# A nanobody interface with an MmcQ family protein

## The starting design

The starting design is a 120-residue nanobody that rests its CDR2 and CDR3 loops against the strands and adjoining loops of an MmcQ family protein from Bacillota.

Target sequence: MFYNEIFDKNIFNSKLAIAYGFSKVGDYYILQSDIDVENFNVIVKIGKYSFEVNVIELPFNEEYILFNVSDSKGKFVSKIRRNVNELIEDIVKNCFTSLDYRKILLDYVKEKYGTIPEEPWEDNNHATIKTTNTKKWYGIFMSIPYKTLGLDKSGKIDVLNVKLNQELIENLIDKKHFFPAYHMNKKYWISIVLDSDVDLNLVKSLIDKSFKLVEKVKD

Starting nanobody: QWQLVESGGGLVQAGGSLRLSCTASGFTFSPGALGWYRQTAGNEREWVALILAGGITDYADSVKGRFTISRDNAKNTVYLQMNSLKPEDTAVYYCTAKRHGPRRPVEEYWGQGTPVTVSS

Here is the predicted structure of the unmutated complex.
Amino acid sequence: MFYNEIFDKNIFNSKLAIAYGFSKVGDYYILQSDIDVENFNVIVKIGKYSFEVNVIELPFNEEYILFNVSDSKGKFVSKIRRNVNELIEDIVKNCFTSLDYRKILLDYVKEKYGTIPEEPWEDNNHATIKTTNTKKWYGIFMSIPYKTLGLDKSGKIDVLNVKLNQELIENLIDKKHFFPAYHMNKKYWISIVLDSDVDLNLVKSLIDKSFKLVEKVKD
Amino acid sequence: QWQLVESGGGLVQAGGSLRLSCTASGFTFSPGALGWYRQTAGNEREWVALILAGGITDYADSVKGRFTISRDNAKNTVYLQMNSLKPEDTAVYYCTAKRHGPRRPVEEYWGQGTPVTVSS
Repeated sequence: MFYNEIFDKNIFNSKLAIAYGFSKVGDYYILQSDIDVENFNVIVKIGKYSFEVNVIELPFNEEYILFNVSDSKGKFVSKIRRNVNELIEDIVKNCFTSLDYRKILLDYVKEKYGTIPEEPWEDNNHATIKTTNTKKWYGIFMSIPYKTLGLDKSGKIDVLNVKLNQELIENLIDKKHFFPAYHMNKKYWISIVLDSDVDLNLVKSLIDKSFKLVEKVKD
Repeated sequence: QWQLVESGGGLVQAGGSLRLSCTASGFTFSPGALGWYRQTAGNEREWVALILAGGITDYADSVKGRFTISRDNAKNTVYLQMNSLKPEDTAVYYCTAKRHGPRRPVEEYWGQGTPVTVSS
């Protein structure tokens, strides 16, 4: 069973993985671990953007296929899944660096501009940043489906909208990290995908440009 | 007290064969991951082979097709069958065992090594 979505918000650290108990095998890292279920063992294989988990029933070393069937139910399968999820969470905690770019960028604007983010929607999925003087938005953080950006990928990704001049927006659009603004005027706003590959220093500079544009606008 | 003891090393002519053994005392291999590494003077240890408790094996490209790793959990022993040996296989061979489980530090054990010399 694959858990590749871990890489959307986490960077694998091979040195930490080796210390955790993984062995490097060619281009991938492999761990065999016990779980708190008698006669069961878990194999975790981590490659480039690949996180694979296999559950093995001992002593005959047969793959426990019910683990791979998403609609399978039962007390025992649920026990296996809980133990596997605990192992995965522990691996992510100890062998990956979590990328909370929303938190990093919110800390940046708090330190530099004194901005306190607001969460105006009940879904707690959005955070807005406003100037202190003009009380105008210079950024909005949101989590949106990949499909909303025209990407053929399931799930959601964090996005930051910032205000920029039209020429800079047109030069930045690449349909990889920089998209026409979601939910805002595309002439003056751009959407930035905050995945593990984005240039964070560039994002900070664009936030600064957005702040300066909005700060000078008369109400 | 735990120990890993390698044996079966020695001098062999190119094209020959050796079988290395590694036996654990003071702990059990199962359900651990077992491996063989080798080291030449002045270099870092190089991975050679891996065997998991489930019998899954993998090999370094330089030895694939010539070396076979196996385990006997009842005897607490891992083996490395080395065929078609080349002078480049000359090294000190180390076995290793790793045990991992929930909520505990990984246990990693190394043997003291067995020298293998392959003459041309």

Numbering is sequential along each chain and follows no antibody scheme. Binder Leu52 lies against target Ile30, Gln32 and Ile43, while binder Trp47, Leu50 and Asp58 gather around target Val25. In CDR3, His100 nestles among target Tyr20, Leu31 and Ser33 and pairs its backbone with target Asp34. All structures, and all judgments of whether binding rises, falls or holds, are computed rather than measured.

## The CDR3 tip and the target's strands

Binding after P102K and V106S is predicted to deteriorate relative to the start. Binder Pro102 had rested on target Asp34 and Ile35, and binder Val106 on target Tyr20 and Gly21. Polar replacements may weaken this packing, but the candidate has no reliable pose to inspect.

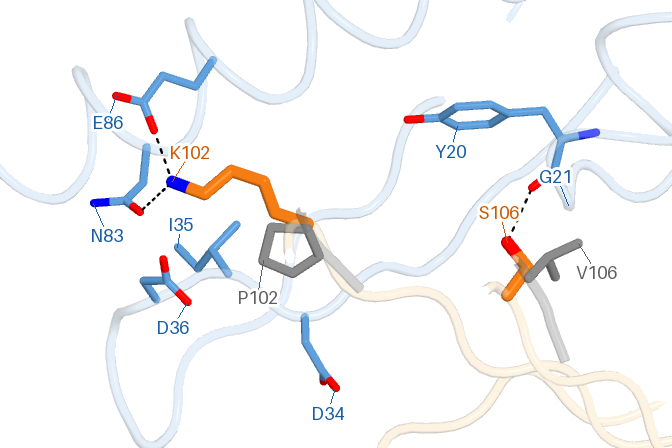
P102K and V106S near target Tyr20, Gly21, Asp34 and Ile35, with old side chains gray, new ones orange and target residues blue. Here and below, any dashes link polar atoms that lie close in one sampled model; some don't hold up in repeat predictions, and the text doesn't count them.

For L52T with H100Y, the computed call is far worse, and the start remains the running best. Threonine shortens the side chain facing target Ile30, and tyrosine may not reproduce histidine's hydrogen bonds to target Tyr20 and Ser33. No dependable pose emerges.

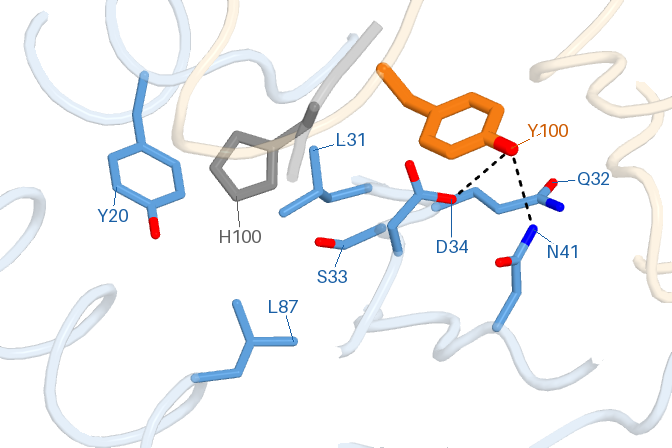
H100Y beside target Tyr20, Leu31, Ser33 and Asp34.

G54L with G101S is predicted to be favorable for binding and becomes the running best. Both glycines only grazed the target. Now binder Leu54 meets target Ile43, Asn54 and Ile56, and binder Ser101 hydrogen-bonds to target Asp34, so either may be filling unused space. The pose shifts, bringing binder Pro102 onto target Leu87 and Asp90 while parting binder Trp47 from target Val25.

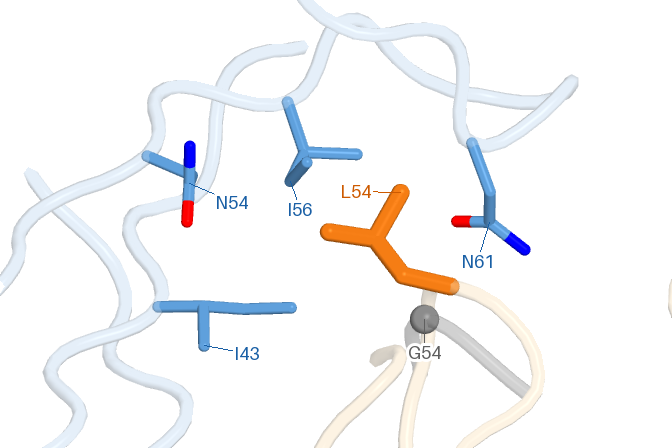
G54L among target Ile43, Asn54 and Ile56, with the old binder laid onto the new pose.

## CDR1 and the center of the interface

The likely effect of S30G with A33W is weaker predicted binding. Binder Trp33 gains a hydrogen bond to target Ser23, while binder Gly30 loses serine's glancing contact with target Asp34 and Asn41. These small changes do not explain the decline.

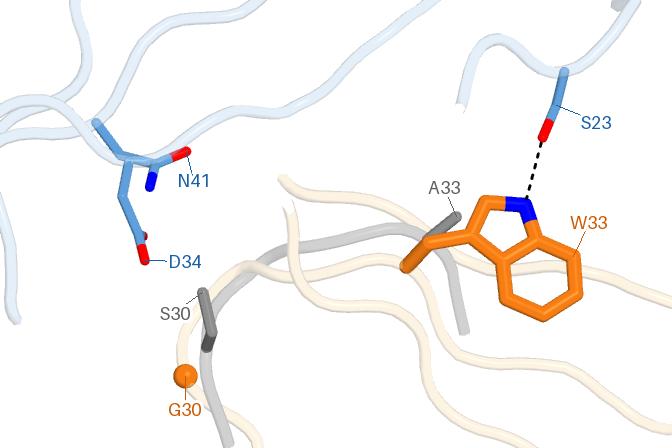
S30G and A33W near target Ser23, Asp34 and Asn41.

Carrying L54N and H100S, the binder falls far below the running best in modelled binding. No pose is trustworthy, but asparagine plausibly suits target Ile43 and Ile56 poorly, and serine may be too small to span target Tyr20, Leu31 and Ser33 as histidine did.

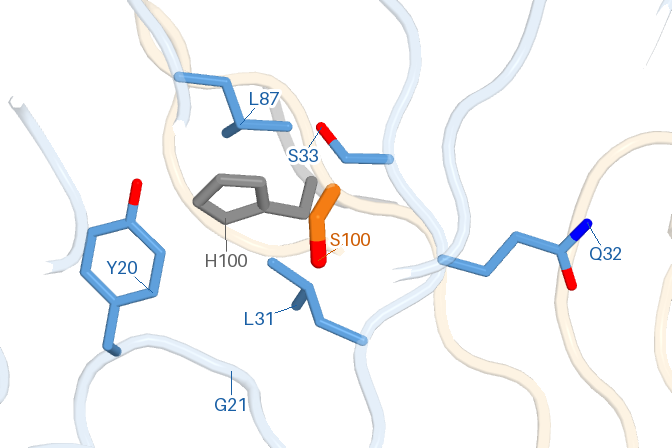
H100S beside target Tyr20, Leu31 and Ser33.

With P31L, L52N and L54M, predicted affinity sinks below the running best. Binder Leu31 loses proline's contacts with target Gln32, Asn41 and Leu58, and binder Asn52 only brushes target Ile30. Of leucine's three partners, binder Met54 keeps just target Ile43. Packing thins at all three sites, so no single mutation can be blamed.

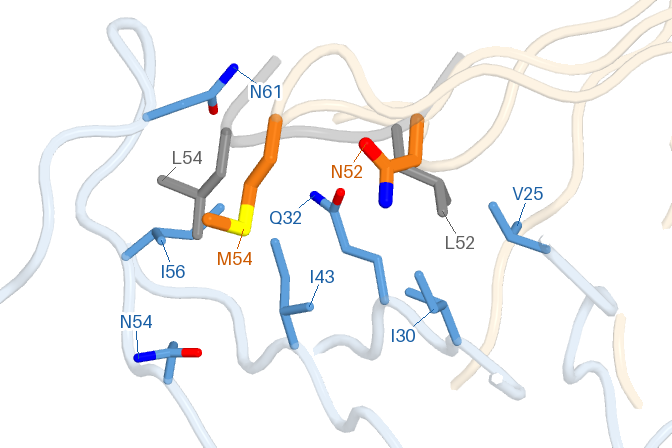
L54M and L52N near target Ile30, Ile43, Asn54 and Ile56.

Computed binding deteriorates sharply after A53S and R103G. Binder Ser53 still hydrogen-bonds to target Gln32 but lacks alanine's contact with target Asn61. Binder Gly103 keeps a backbone bond to target Asp90 but forfeits arginine's salt bridge, which in the running best goes to target Glu86. Lost charge pairing and a looser loop may both contribute.

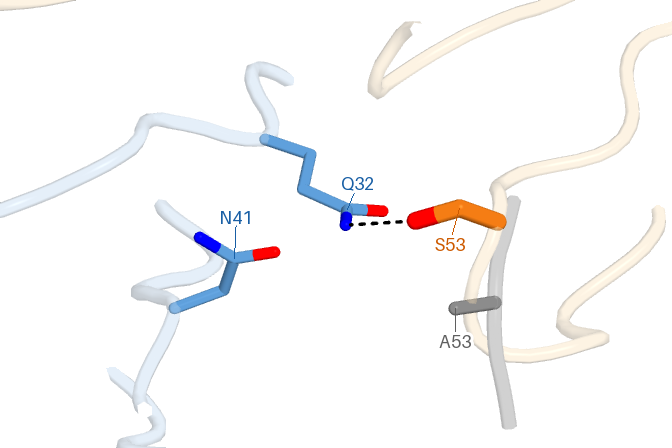
A53S near target Gln32 and Asn41, with the old binder laid onto the new pose.

For P31Q with G32H, the prediction is worse. Binder Gln31 gives up proline's backbone bond to target Gln32 and its packing against target Asn41 and Leu58, while binder His32 finds no lasting partner. Proline's rigid ring may help seat CDR1.

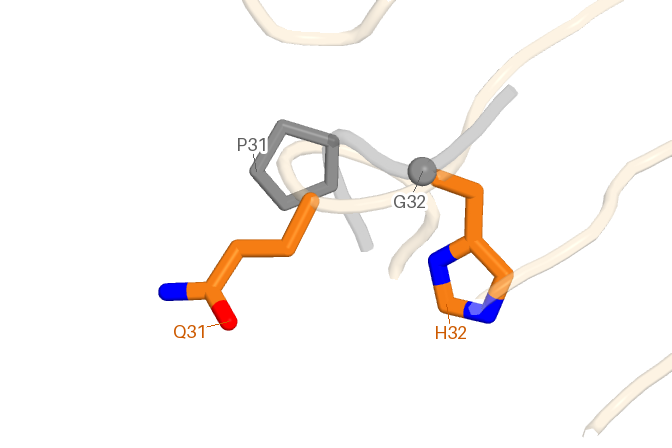
P31Q and G32H, with the old binder laid onto the new pose and no target residue close enough to draw.

L52Q with H100A is predicted to be strongly unfavorable for binding. The candidate yields no credible pose. Glutamine puts an amide where leucine met target Ile30, and alanine removes the ring that lay against target Tyr20 and Leu31, presumably undermining both loops.

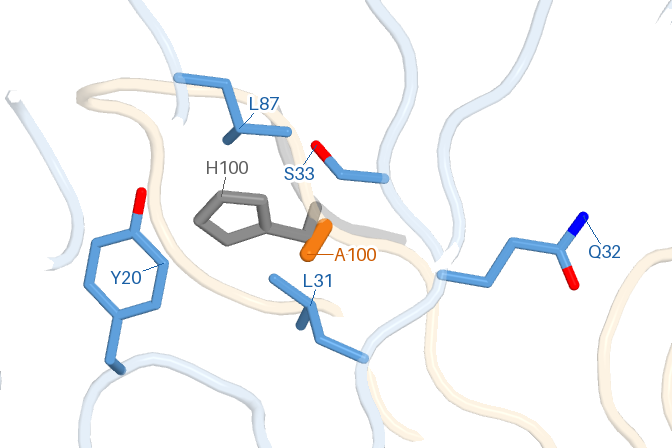
H100A beside target Tyr20, Leu31 and Ser33.

## The surface around target Gln32

The expected effect of G32Y with E108I is stronger binding, and both mutations are carried forward. Binder Tyr32, like glycine, only skims target Gln32, and binder position 108 has no stable contact before or after. The benefit may be indirect: binder Ser30 gains backbone hydrogen bonds to target Gln32 and Asn61 and settles against target Pro59, although binder Val106 leaves target Tyr20 and Gly21.

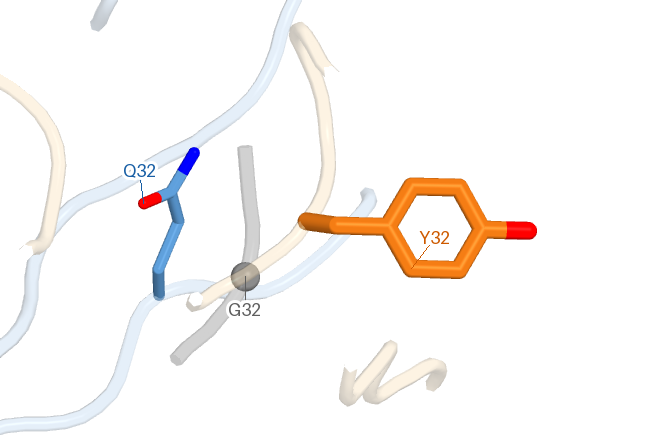
G32Y beside target Gln32.

Carrying F29L, Y32S and L52F, the binder outperforms the running best in predicted binding and replaces it. Binder Phe52 reaches target Ile30, Leu31 and Ile43, where leucine had retained only Ile30. Binder Leu29 and Ser32 make little or no contact, like their predecessors. Elsewhere, binder Pro31 engages target Asn41 and Leu58, and binder Lys98 bonds to target Ser23. Fuller coverage of the hydrophobic patch is a plausible cause, though L52F is not tested alone.

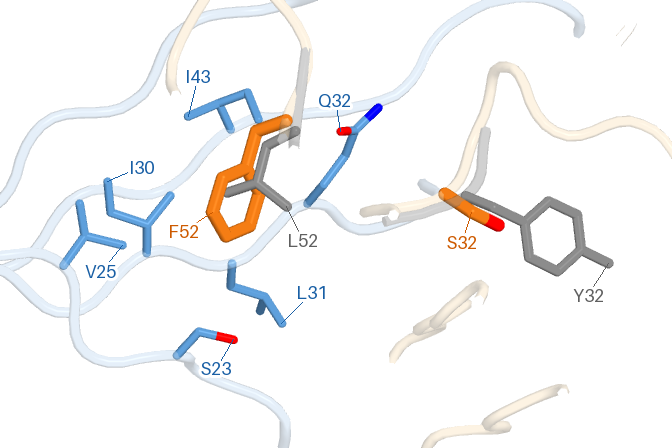
L52F and Y32S near target Ile30, Leu31, Gln32 and Ile43.

With P31W and F52Y, affinity is expected to drop below the running best. Binder Trp31 preserves proline's contacts. Binder Tyr52 gains a hydrogen bond to target Ser23 but trades target Leu31 for Gln32, and binder Ser30 loses its bond to target Asn61. The hydroxyl may draw the ring away from its preferred seat.

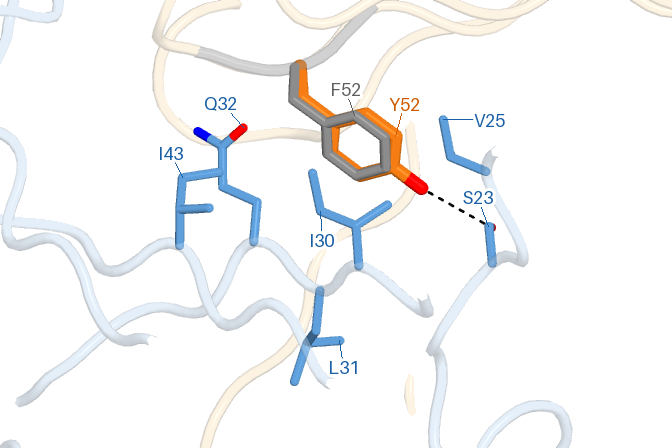
F52Y among target Ser23, Ile30, Leu31, Gln32 and Ile43.

Modelled binding deteriorates after L54H and D58M. Binder Leu54, by now against target Asn54, Ile56 and Glu63, gives way to a histidine contacting target Ile43, Ile56 and Asn61. Binder Met58 keeps target Val25 and adds Ile30. The pose shifts, however, and binder Ser30 loses its hold on target Gln32, Pro59 and Asn61, which may outweigh the new packing.

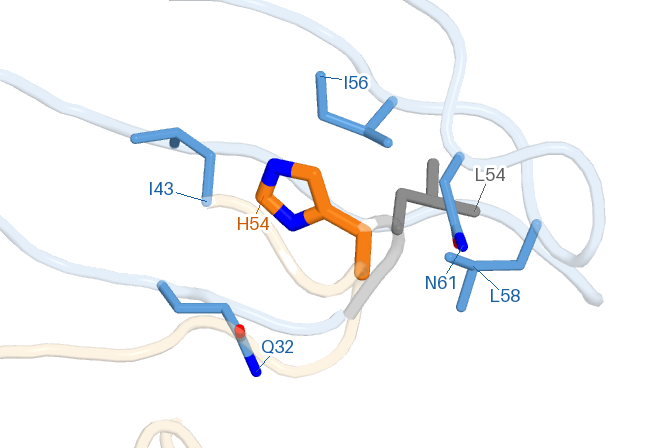
L54H near target Ile43, Ile56 and Asn61, with the old binder laid onto the new pose.

For S32G with F52Y, the computed verdict is worse. Binder Gly32 remains peripheral, while binder Tyr52 again bonds to target Ser23, this time leaving both target Leu31 and Ile43. Binder Ser30 also loses its bond to target Gln32. The recurrence suggests that the hydroxyl does not repay the lost packing, although neither tyrosine candidate isolates it.

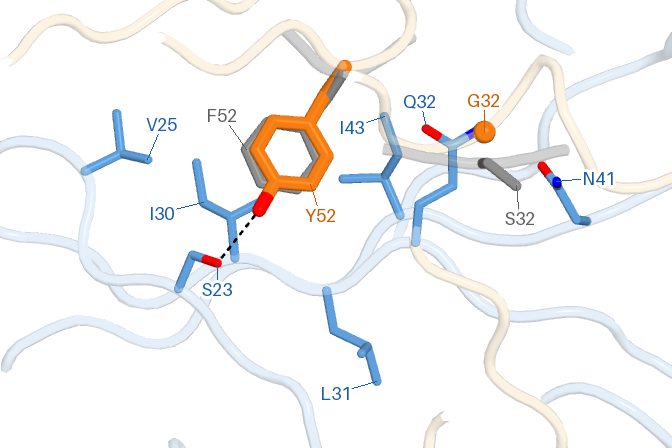
F52Y and S32G near target Ser23, Leu31, Gln32 and Ile43.

## The flanks of the interface

Together, S30F, F52A and V106Y are predicted to be highly unfavorable for binding. Binder Ala52 scarcely reaches the patch that phenylalanine covered, and binder Phe30 touches target Asn61 without serine's backbone bonds. Binder Pro31 and Ala53 lose their backbone bonds too. Binder Tyr106 spreads from target Gly21 onto Ala19 and Tyr20, apparently too little compensation.

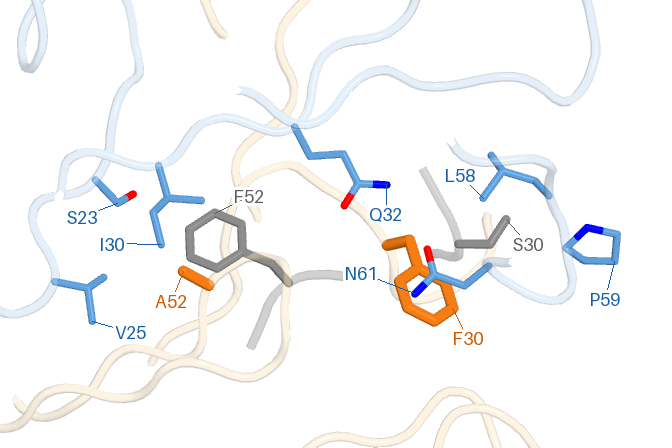
S30F and F52A near target Ile30, Gln32, Pro59 and Asn61.

R99Y, R103Q and V106I leave predicted binding about the same, so the running best stands. Binder Tyr99 replaces a salt bridge to target Asp34 with a hydrogen bond, binder Gln103 keeps the backbone bond to target Asp90, and binder Ile106 meets target Gly21 as valine does in the running best. These preserved partners may explain the tolerance, despite some lost CDR1 contacts.

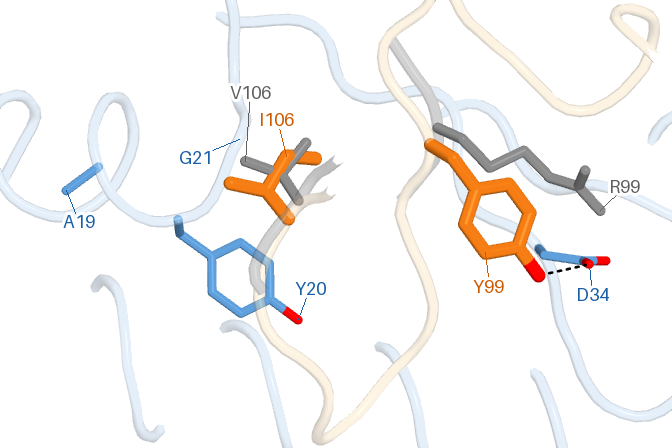
V106I and R99Y near target Tyr20, Gly21 and Asp34.

## The interface as a whole

The best design overall is the candidate made by F29L, Y32S and L52F. It differs from the start by F29L, G32S, L52F, G54L, G101S and E108I, and is predicted to bind far better, with a confidently modelled interface.

Final nanobody: QWQLVESGGGLVQAGGSLRLSCTASGFTLSPSALGWYRQTAGNEREWVALIFALGITDYADSVKGRFTISRDNAKNTVYLQMNSLKPEDTAVYYCTAKRHSPRRPVEIYWGQGTPVTVSS

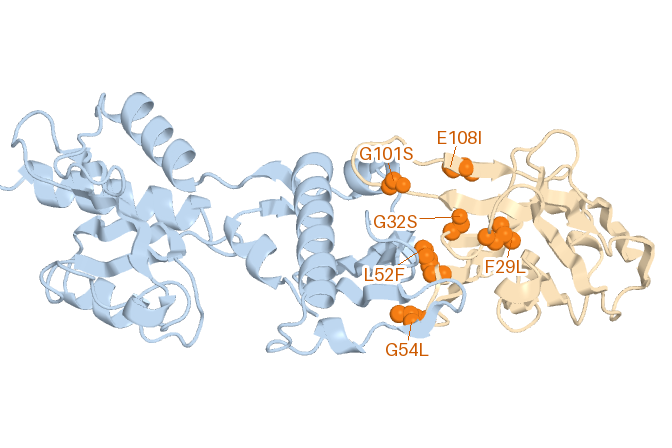
The final complex, with the target pale blue, the binder pale orange and side chains that differ from the start as orange spheres.

Because every candidate combines mutations, preferences at single positions are inferences. The predictions favor a nonpolar CDR2 against the target's strands: binder Phe52 over target Ile30, Leu31 and Ile43, a small Ala53 next to it, and binder Leu54 against target Ile56. In CDR3 they favor His100 among target Tyr20, Leu31 and Ser33, Ser101 bonded to target Asp34, and Pro102 against target Leu87. In CDR1 they favor compact Ser30 and Pro31, whose backbones bond to target Gln32, Asn41 and Asn61.

Binder positions 99, 103 and 106 appear to accept some replacements that keep their partners. The predictions disfavor replacing binder His100, putting small or polar residues at binder positions 52 and 54, and gaining side-chain contacts at the expense of CDR1's backbone hydrogen bonds.